Interviewer: The target is a peptidylprolyl isomerase, with this sequence: MGVTKETITPGNGTNYPKPGDTVTMHYTGTLENGKKFDSSRDRNEYFVTKIGVGKVIKGWDEGVPQMSLGERAKLTITPDYGYGAAGVGNGLIPGNATLIFDVELIKIN

The starting minibinder is: DEDFEEIFKEILKKLPKDAAEKYEKQFQYFKKKAKEDPEFRSKLRFFLFLMENYARTLARKARENQ

Backbone model:
Amino acid sequence: MGVTKETITPGNGTNYPKPGDTVTMHYTGTLENGKKFDSSRDRNEYFVTKIGVGKVIKGWDEGVPQMSLGERAKLTITPDYGYGAAGVGNGLIPGNATLIFDVELIKIN
Amino acid sequence: DEDFEEIFKEILKKLPKDAAEKYEKQFQYFKKKAKEDPEFRSKLRFFLFLMENYARTLARKARENQ
């Protein structure tokens, strides 16, 4: 509950991020209706963050550690693991939205 | 908390002003909840990240439509 991972392209099956690791990723975020709200791929820049330590939404902190190095996966994130009732912006992410992230785990540390 | 306030103020300058009250209300909501629940601190942080990305997207599109 909260986040579900569906593998698109398998990773190496051995190297998984641990809490506090720095991960390098690409992502595309969409709503359930397919509307894109953000993408690192559109900016042509990787997203780099510590994972598992509250620097990103809960759906990422719990979903990304389930991915092995090189994996591309779809993370489906319930509203409470995302932005809940408040939403983001003026219609960018409505309240109580399920978020779908196409995430590629490119590098660990 | 002061760091998040300053970050938000800088981002707000780059966003459409017609929705500024809504952005402010969302920020204050996440800030208030984050005092009670650490999970909302991560939501607040990523809210600011998304709003900055959105502002950058708007600026980029304005230049490209030139």

Designer: All structures and binding changes here are computed predictions, not measurements.

Interviewer: How do R45H and F46Q together affect the bound state?

Designer: It is predicted to be about as stable, so the parent stays. Binder Gln46 gives up the phenyl ring's contacts with target Phe47 and Trp60, but hydrogen bonds to the backbone of target Ile57. Binder His45 removes a positive charge beside target Lys55 and bonds to that residue's backbone. Gains and losses may cancel.

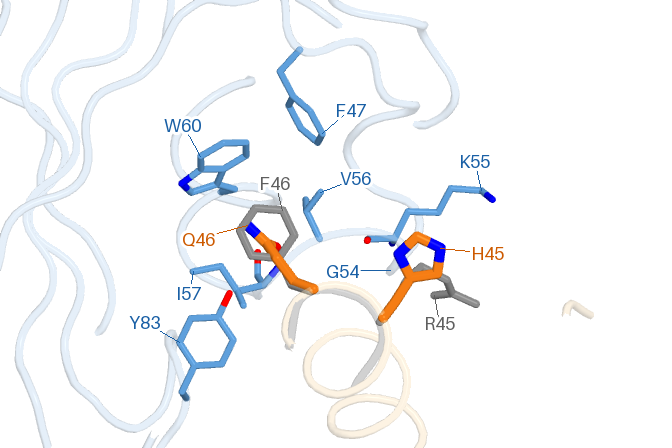
F46Q and R45H near target Phe47, Lys55, Ile57 and Trp60, with old side chains gray, new ones orange and target residues blue. These views use one predicted model apiece and draw its polar contacts as dashes; the text goes by what most predictions agree on, which may be fewer bonds.

Interviewer: Rank L50K with N53S against the parent. Which binds more strongly?

Designer: The parent, by a wide predicted margin. The variant has no reliable placement. In the parent, Leu50 sits against target Phe37, Tyr83, Val88 and Ile93, while binder Asn53 hydrogen bonds to target Tyr27 and Asp38. Lysine would put a charge in greasy surroundings, and serine may be too short for those bonds.

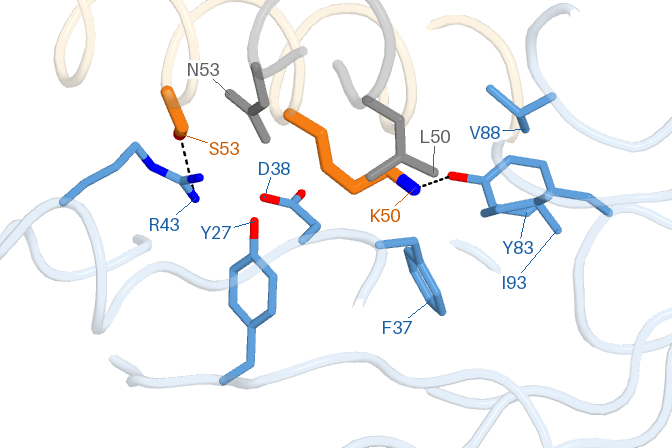
L50K and N53S among target Tyr27, Phe37, Asp38, Tyr83 and Val88.

Interviewer: Do E39R and F47Q strengthen the binder's hold?

Designer: No, predicted binding is far weaker, and the complex becomes uncertain. Binder Glu39 forms a salt bridge with target Lys58, which arginine would turn into repulsion. Binder Phe47 rests on target Val88, a nonpolar contact that probably suits glutamine poorly. Either mutation could be responsible.

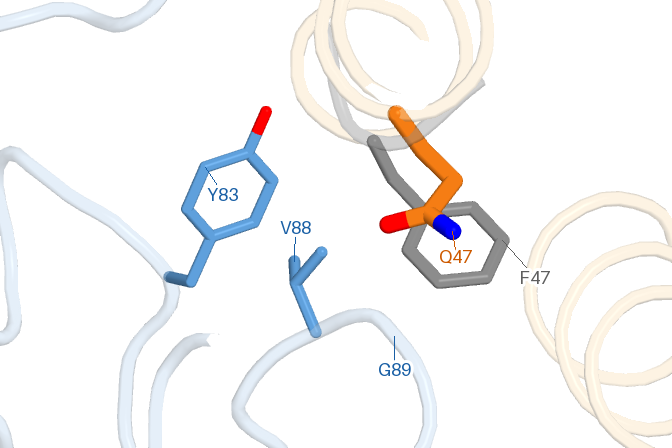
F47Q beside target Tyr83, Val88 and Gly89.

Interviewer: What do Q26N and Y29R do to the bound state?

Designer: They strongly destabilise it in the model, leaving no dependable pose. Both lie on the binder's second helix, facing a target loop. Gln26 hydrogen bonds to the backbone of target Gly89, which the shorter asparagine may not reach. Binder Tyr29 covers target Ala86, and a flexible, charged arginine may substitute poorly for its ring.

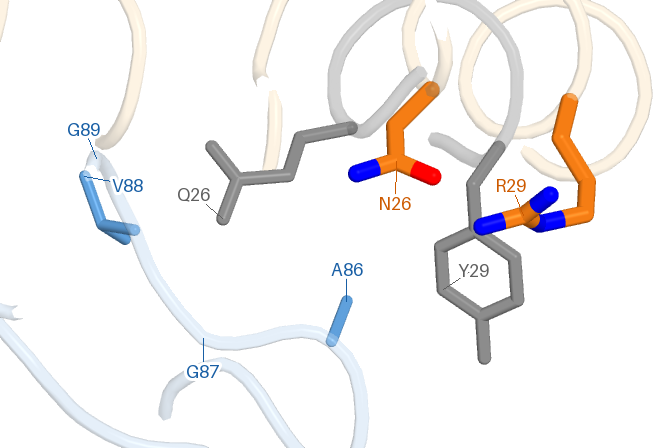
Q26N and Y29R laid onto the parent's pose, beside target Ala86 through Gly89.

Interviewer: How does S42G rank against the parent?

Designer: The variant is predicted to bind more strongly, and becomes the parent. Ser42, on the binder's third helix, simply touches target Gly54, whereas glycine makes a backbone-to-backbone hydrogen bond with it. Binder Phe47 also gains a backbone hydrogen bond to target Tyr83. Glycine usually costs helix stability, but here losing the side chain probably lets the helix settle closer.

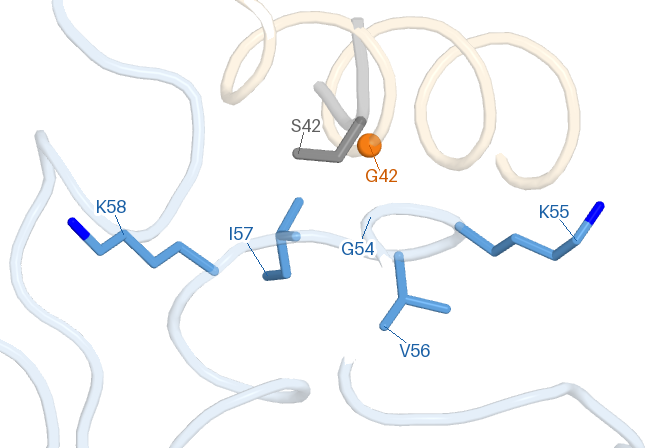
S42G beside target Gly54 through Lys58.

Interviewer: Do Y23D and R45E tighten the hold?

Designer: No, modelled binding falls sharply, and neither is kept. Glutamate at binder position 45 looks attractive beside target Lys55, but there is no trustworthy pose to show them pairing. Meanwhile, binder Tyr23 lies against target Gly89 and Asn90. Aspartate there adds a charge and is a poor helix former, which may outweigh any benefit.

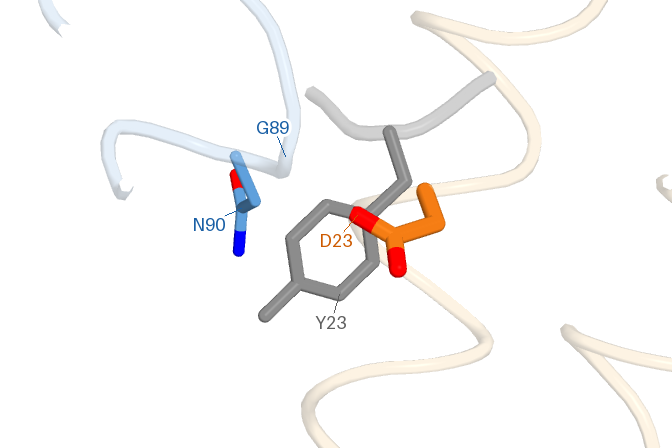
Y23D beside target Gly89 and Asn90.

Interviewer: How would you characterise the impact of E2Y with G42R?

Designer: The predicted bound state is greatly destabilised, with no clear docking position. Binder Glu2, on the first helix, has no steady target contact, so suspicion falls on position 42. A bulky arginine would plausibly block the close backbone approach to target Gly54, though the pair doesn't isolate that.

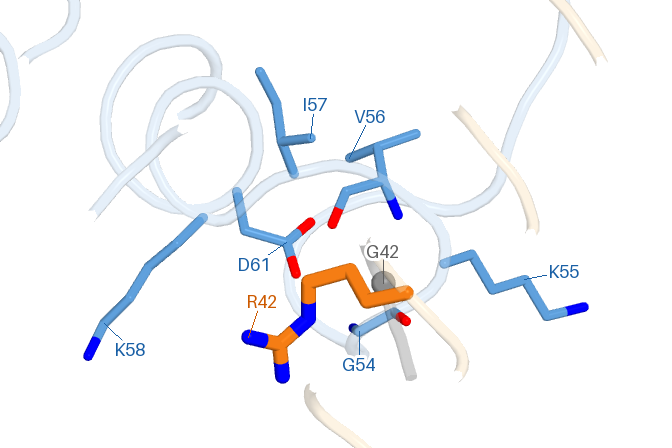
G42R near target Gly54, Lys55, Lys58 and Asp61.

Interviewer: Which binds more strongly, the parent or L50M with N53H?

Designer: The parent is expected to be far stronger. The variant cannot be placed with confidence, so only the old contacts offer clues. Methionine stays hydrophobic but lacks leucine's branched shape against target Phe37, Tyr83 and Val88. Histidine is larger than asparagine and may miss its hydrogen bonds to target Tyr27 and Asp38.

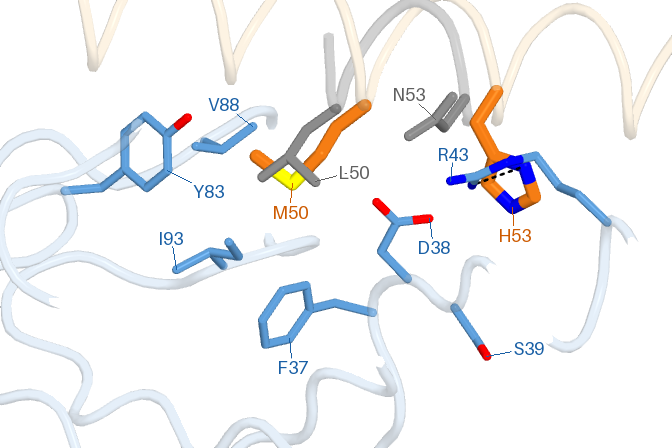
L50M and N53H among target Phe37, Asp38, Arg43, Tyr83 and Val88.

Interviewer: Do R45S and F49H strengthen binding?

Designer: Yes, in the prediction, and both carry forward. Binder Ser45 removes the like charge beside target Lys55 and hydrogen bonds to its backbone. Binder His49 keeps a ring against target Phe47 and adds a hydrogen bond to target Tyr27, which phenylalanine only touches. Binder Lys43 and Phe47 also gain contact with target Tyr83, while binder Phe46 loses its backbone bond there. Either mutation, or both, may supply the gain.

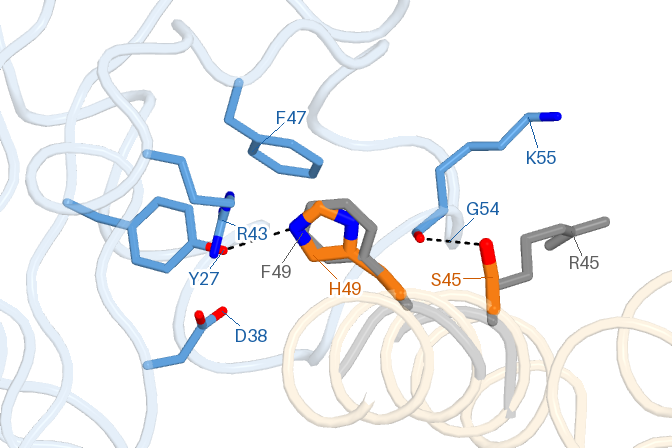
F49H and R45S near target Tyr27, Phe47, Gly54 and Lys55.

Interviewer: What happens to the bound state with A19M and E39V?

Designer: It is computed to be less stable, so the parent stays. Binder Val39 still touches target Lys58 but cannot form the salt bridge, a likely cost. Binder Met19 finds no steady partner here, whereas alanine touches target Asn90. Binder Met51 and Tyr54 also lose their respective contacts with target Gly89 and Leu92.

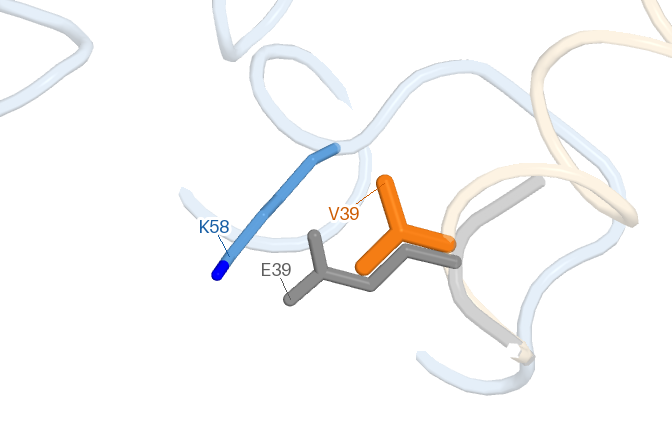
E39V beside target Lys58.

Interviewer: Rank K43R with F46M against the parent.

Designer: The parent has the stronger predicted binding. Binder Arg43 keeps lysine's hydrogen bonds to the backbone of target Asp80 and Gly82, but loses hold of target Tyr83, as does binder Phe47. Binder Met46 stays in the hydrophobic pocket without reaching target Trp60 or Phe101, and binder Ser45 loses its bond to target Lys55. The helix may be seated less snugly.

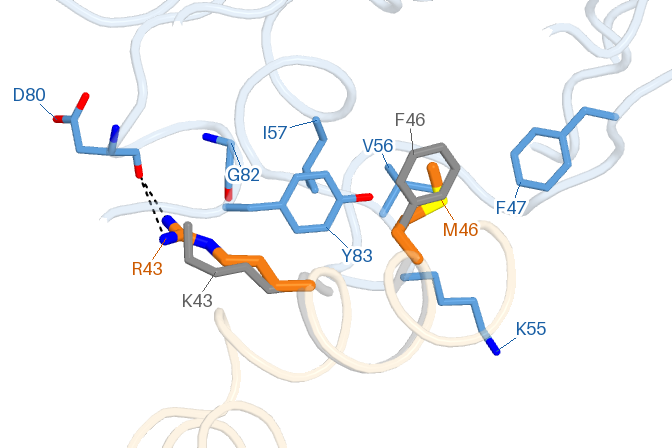
F46M and K43R near target Val56, Ile57, Asp80, Gly82 and Tyr83.

Interviewer: Does F47V with N53Y improve the grip?

Designer: No, it is predicted to be much weaker, with no convincing bound arrangement. Valine probably cannot span target Tyr83 and Val88 as binder Phe47 does. Tyrosine may be too large for the spot where binder Asn53 fits against target Asp38 and Arg43.

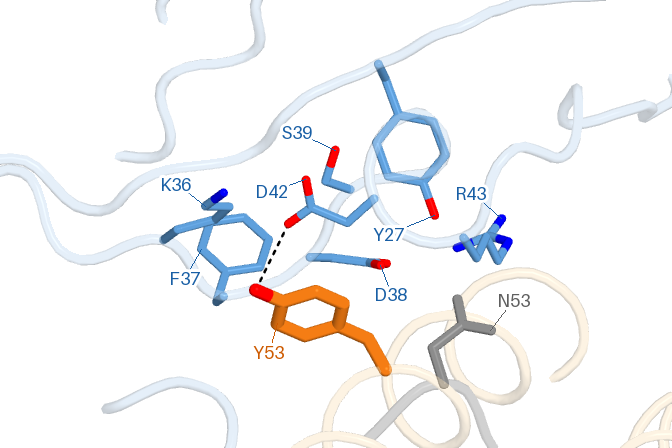
N53Y near target Tyr27, Phe37, Asp38 and Arg43.

Interviewer: How does F30Y affect the bound state?

Designer: Its modelled stability is essentially unaltered, and binder Phe30 stays. The tyrosine hydrogen bonds to the backbone of target Tyr83 and Gly87, but loses contact with target Ala86. A hydroxyl must shed water to make such bonds, which may explain why they bring no net gain.

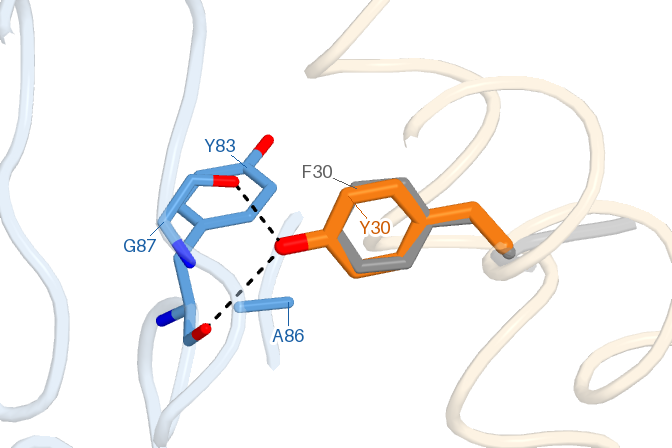
F30Y beside target Tyr83, Ala86 and Gly87.

Interviewer: Which is stronger, Q26S with H49N or the parent?

Designer: The parent, by a large computed margin. Binder Ser26 still bonds to the backbone of target Gly89, but no longer nestles against it or target Val88. Binder Asn49 keeps histidine's contacts with target Tyr27 and Phe47. Elsewhere, some contacts with target Tyr83 and Asn90 disappear. Shorter side chains may loosen the fit, though these changes don't fully explain so large a drop.

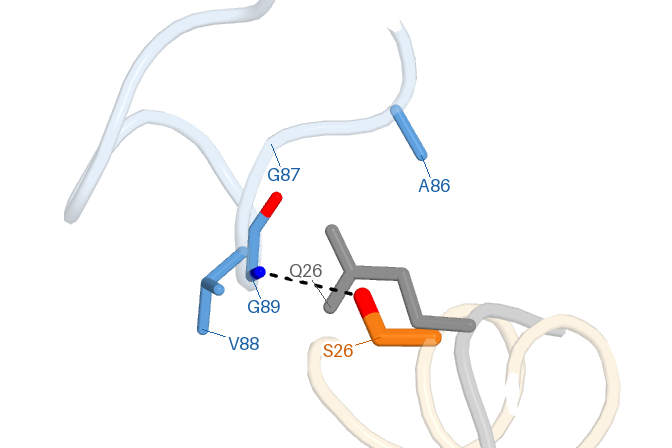
Q26S beside target Ala86 through Gly89.

Interviewer: Does combining F30Y and F46M strengthen the hold?

Designer: No, predicted binding stays roughly level, and neither is kept. Binder Tyr30 again bonds to the target's backbone, and binder Met46 again misses target Trp60 and Phe101. Since F30Y alone is neutral, methionine seems tolerable at 46. That hints that K43R contributes to the earlier loss with F46M.

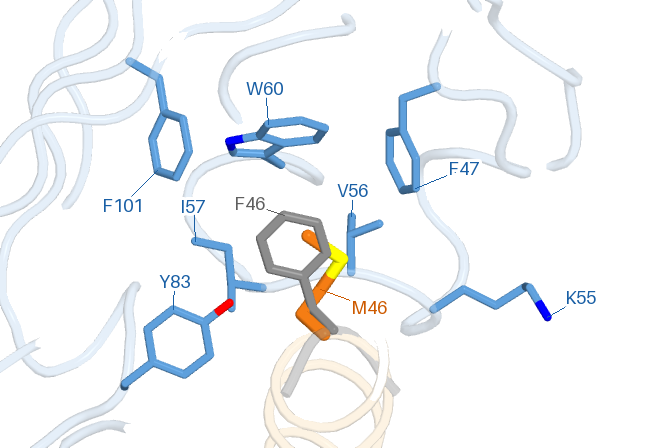
F46M among target Phe47, Val56, Ile57, Trp60, Tyr83 and Phe101.

Interviewer: How would you characterise the effect of A19M with Y23S?

Designer: The bound state is predicted to be stabilised, and this becomes the parent. Binder Met19 now lies against target Gly89 as well as Asn90, while binder Ser23 only grazes Gly89. Binder Gln26 gains a hydrogen bond to the backbone of target Gly87. Met19 has no steady contact in the earlier design retaining Tyr23, so removing the ring may give it room.

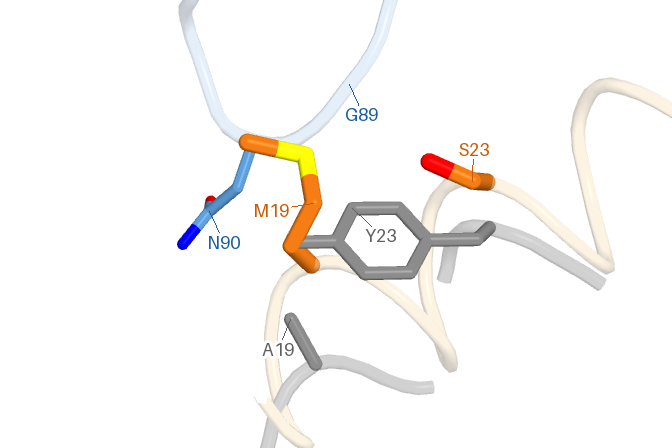
A19M and Y23S beside target Gly89 and Asn90.

Interviewer: Rank M19R with S23Y against the parent.

Designer: The parent is predicted to bind far more strongly. Binder Arg19 touches target Asn90 but not Gly89, which the restored binder Tyr23 covers. These resemble the contacts of the earlier alanine and tyrosine pair, so they hardly explain the size of the loss. A long, charged side chain may be unwelcome beside this loop.

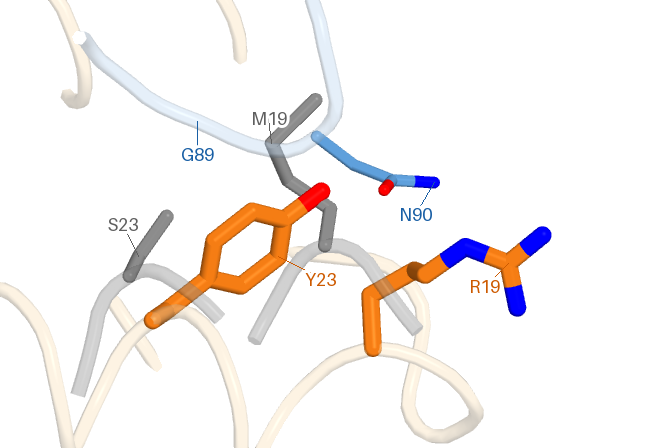
M19R and S23Y beside target Gly89 and Asn90.

Interviewer: Which design is best overall?

Designer: The one carrying A19M, Y23S, S42G, R45S and F49H. It is predicted to bind far better than the start, with a confidently modelled interface. Its sequence is: DEDFEEIFKEILKKLPKDMAEKSEKQFQYFKKKAKEDPEFRGKLSFFLHLMENYARTLARKARENQ

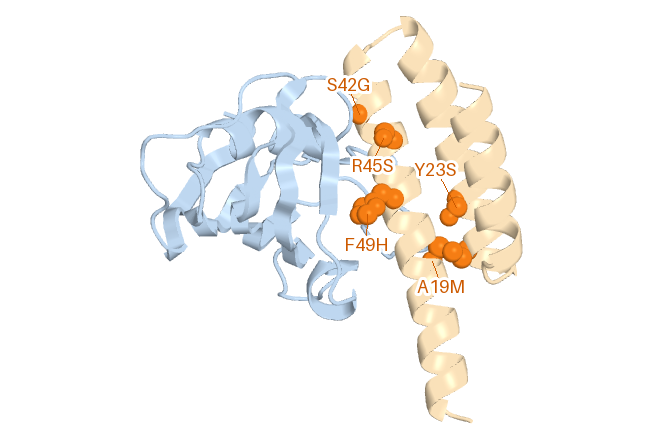
The whole final complex, with the target pale blue, the binder pale orange and side chains that differ from the start as orange spheres.

Interviewer: So what does this target want from a binder?

Designer: The predictions favor a hydrophobic centre on the binder's third helix, with Phe46, Phe47 and Leu50 gathered around target Tyr83. Position 46 has some latitude, since glutamine and methionine each appear in a neutral pair. Around that centre, they favor compact binder residues that hydrogen bond: Gly42 to target Gly54, Ser45 to target Lys55, His49 to target Tyr27 and Asn53 to target Asp38. They also favor keeping binder Glu39 opposite target Lys58, and binder Lys43 against the backbone of target Asp80 and Gly82.

On the second helix, they favor Gln26, rings at 29 and 30, and Met19 paired with a small Ser23, all along the target loop from Ala86 to Asn90.

They argue against bulk at binder position 42, charge at 19, 23 or 50, losing the acid at 39, shortening Gln26, and replacing Phe47 or Asn53. Those warnings all come from paired mutations, so the blame on any single position remains an inference.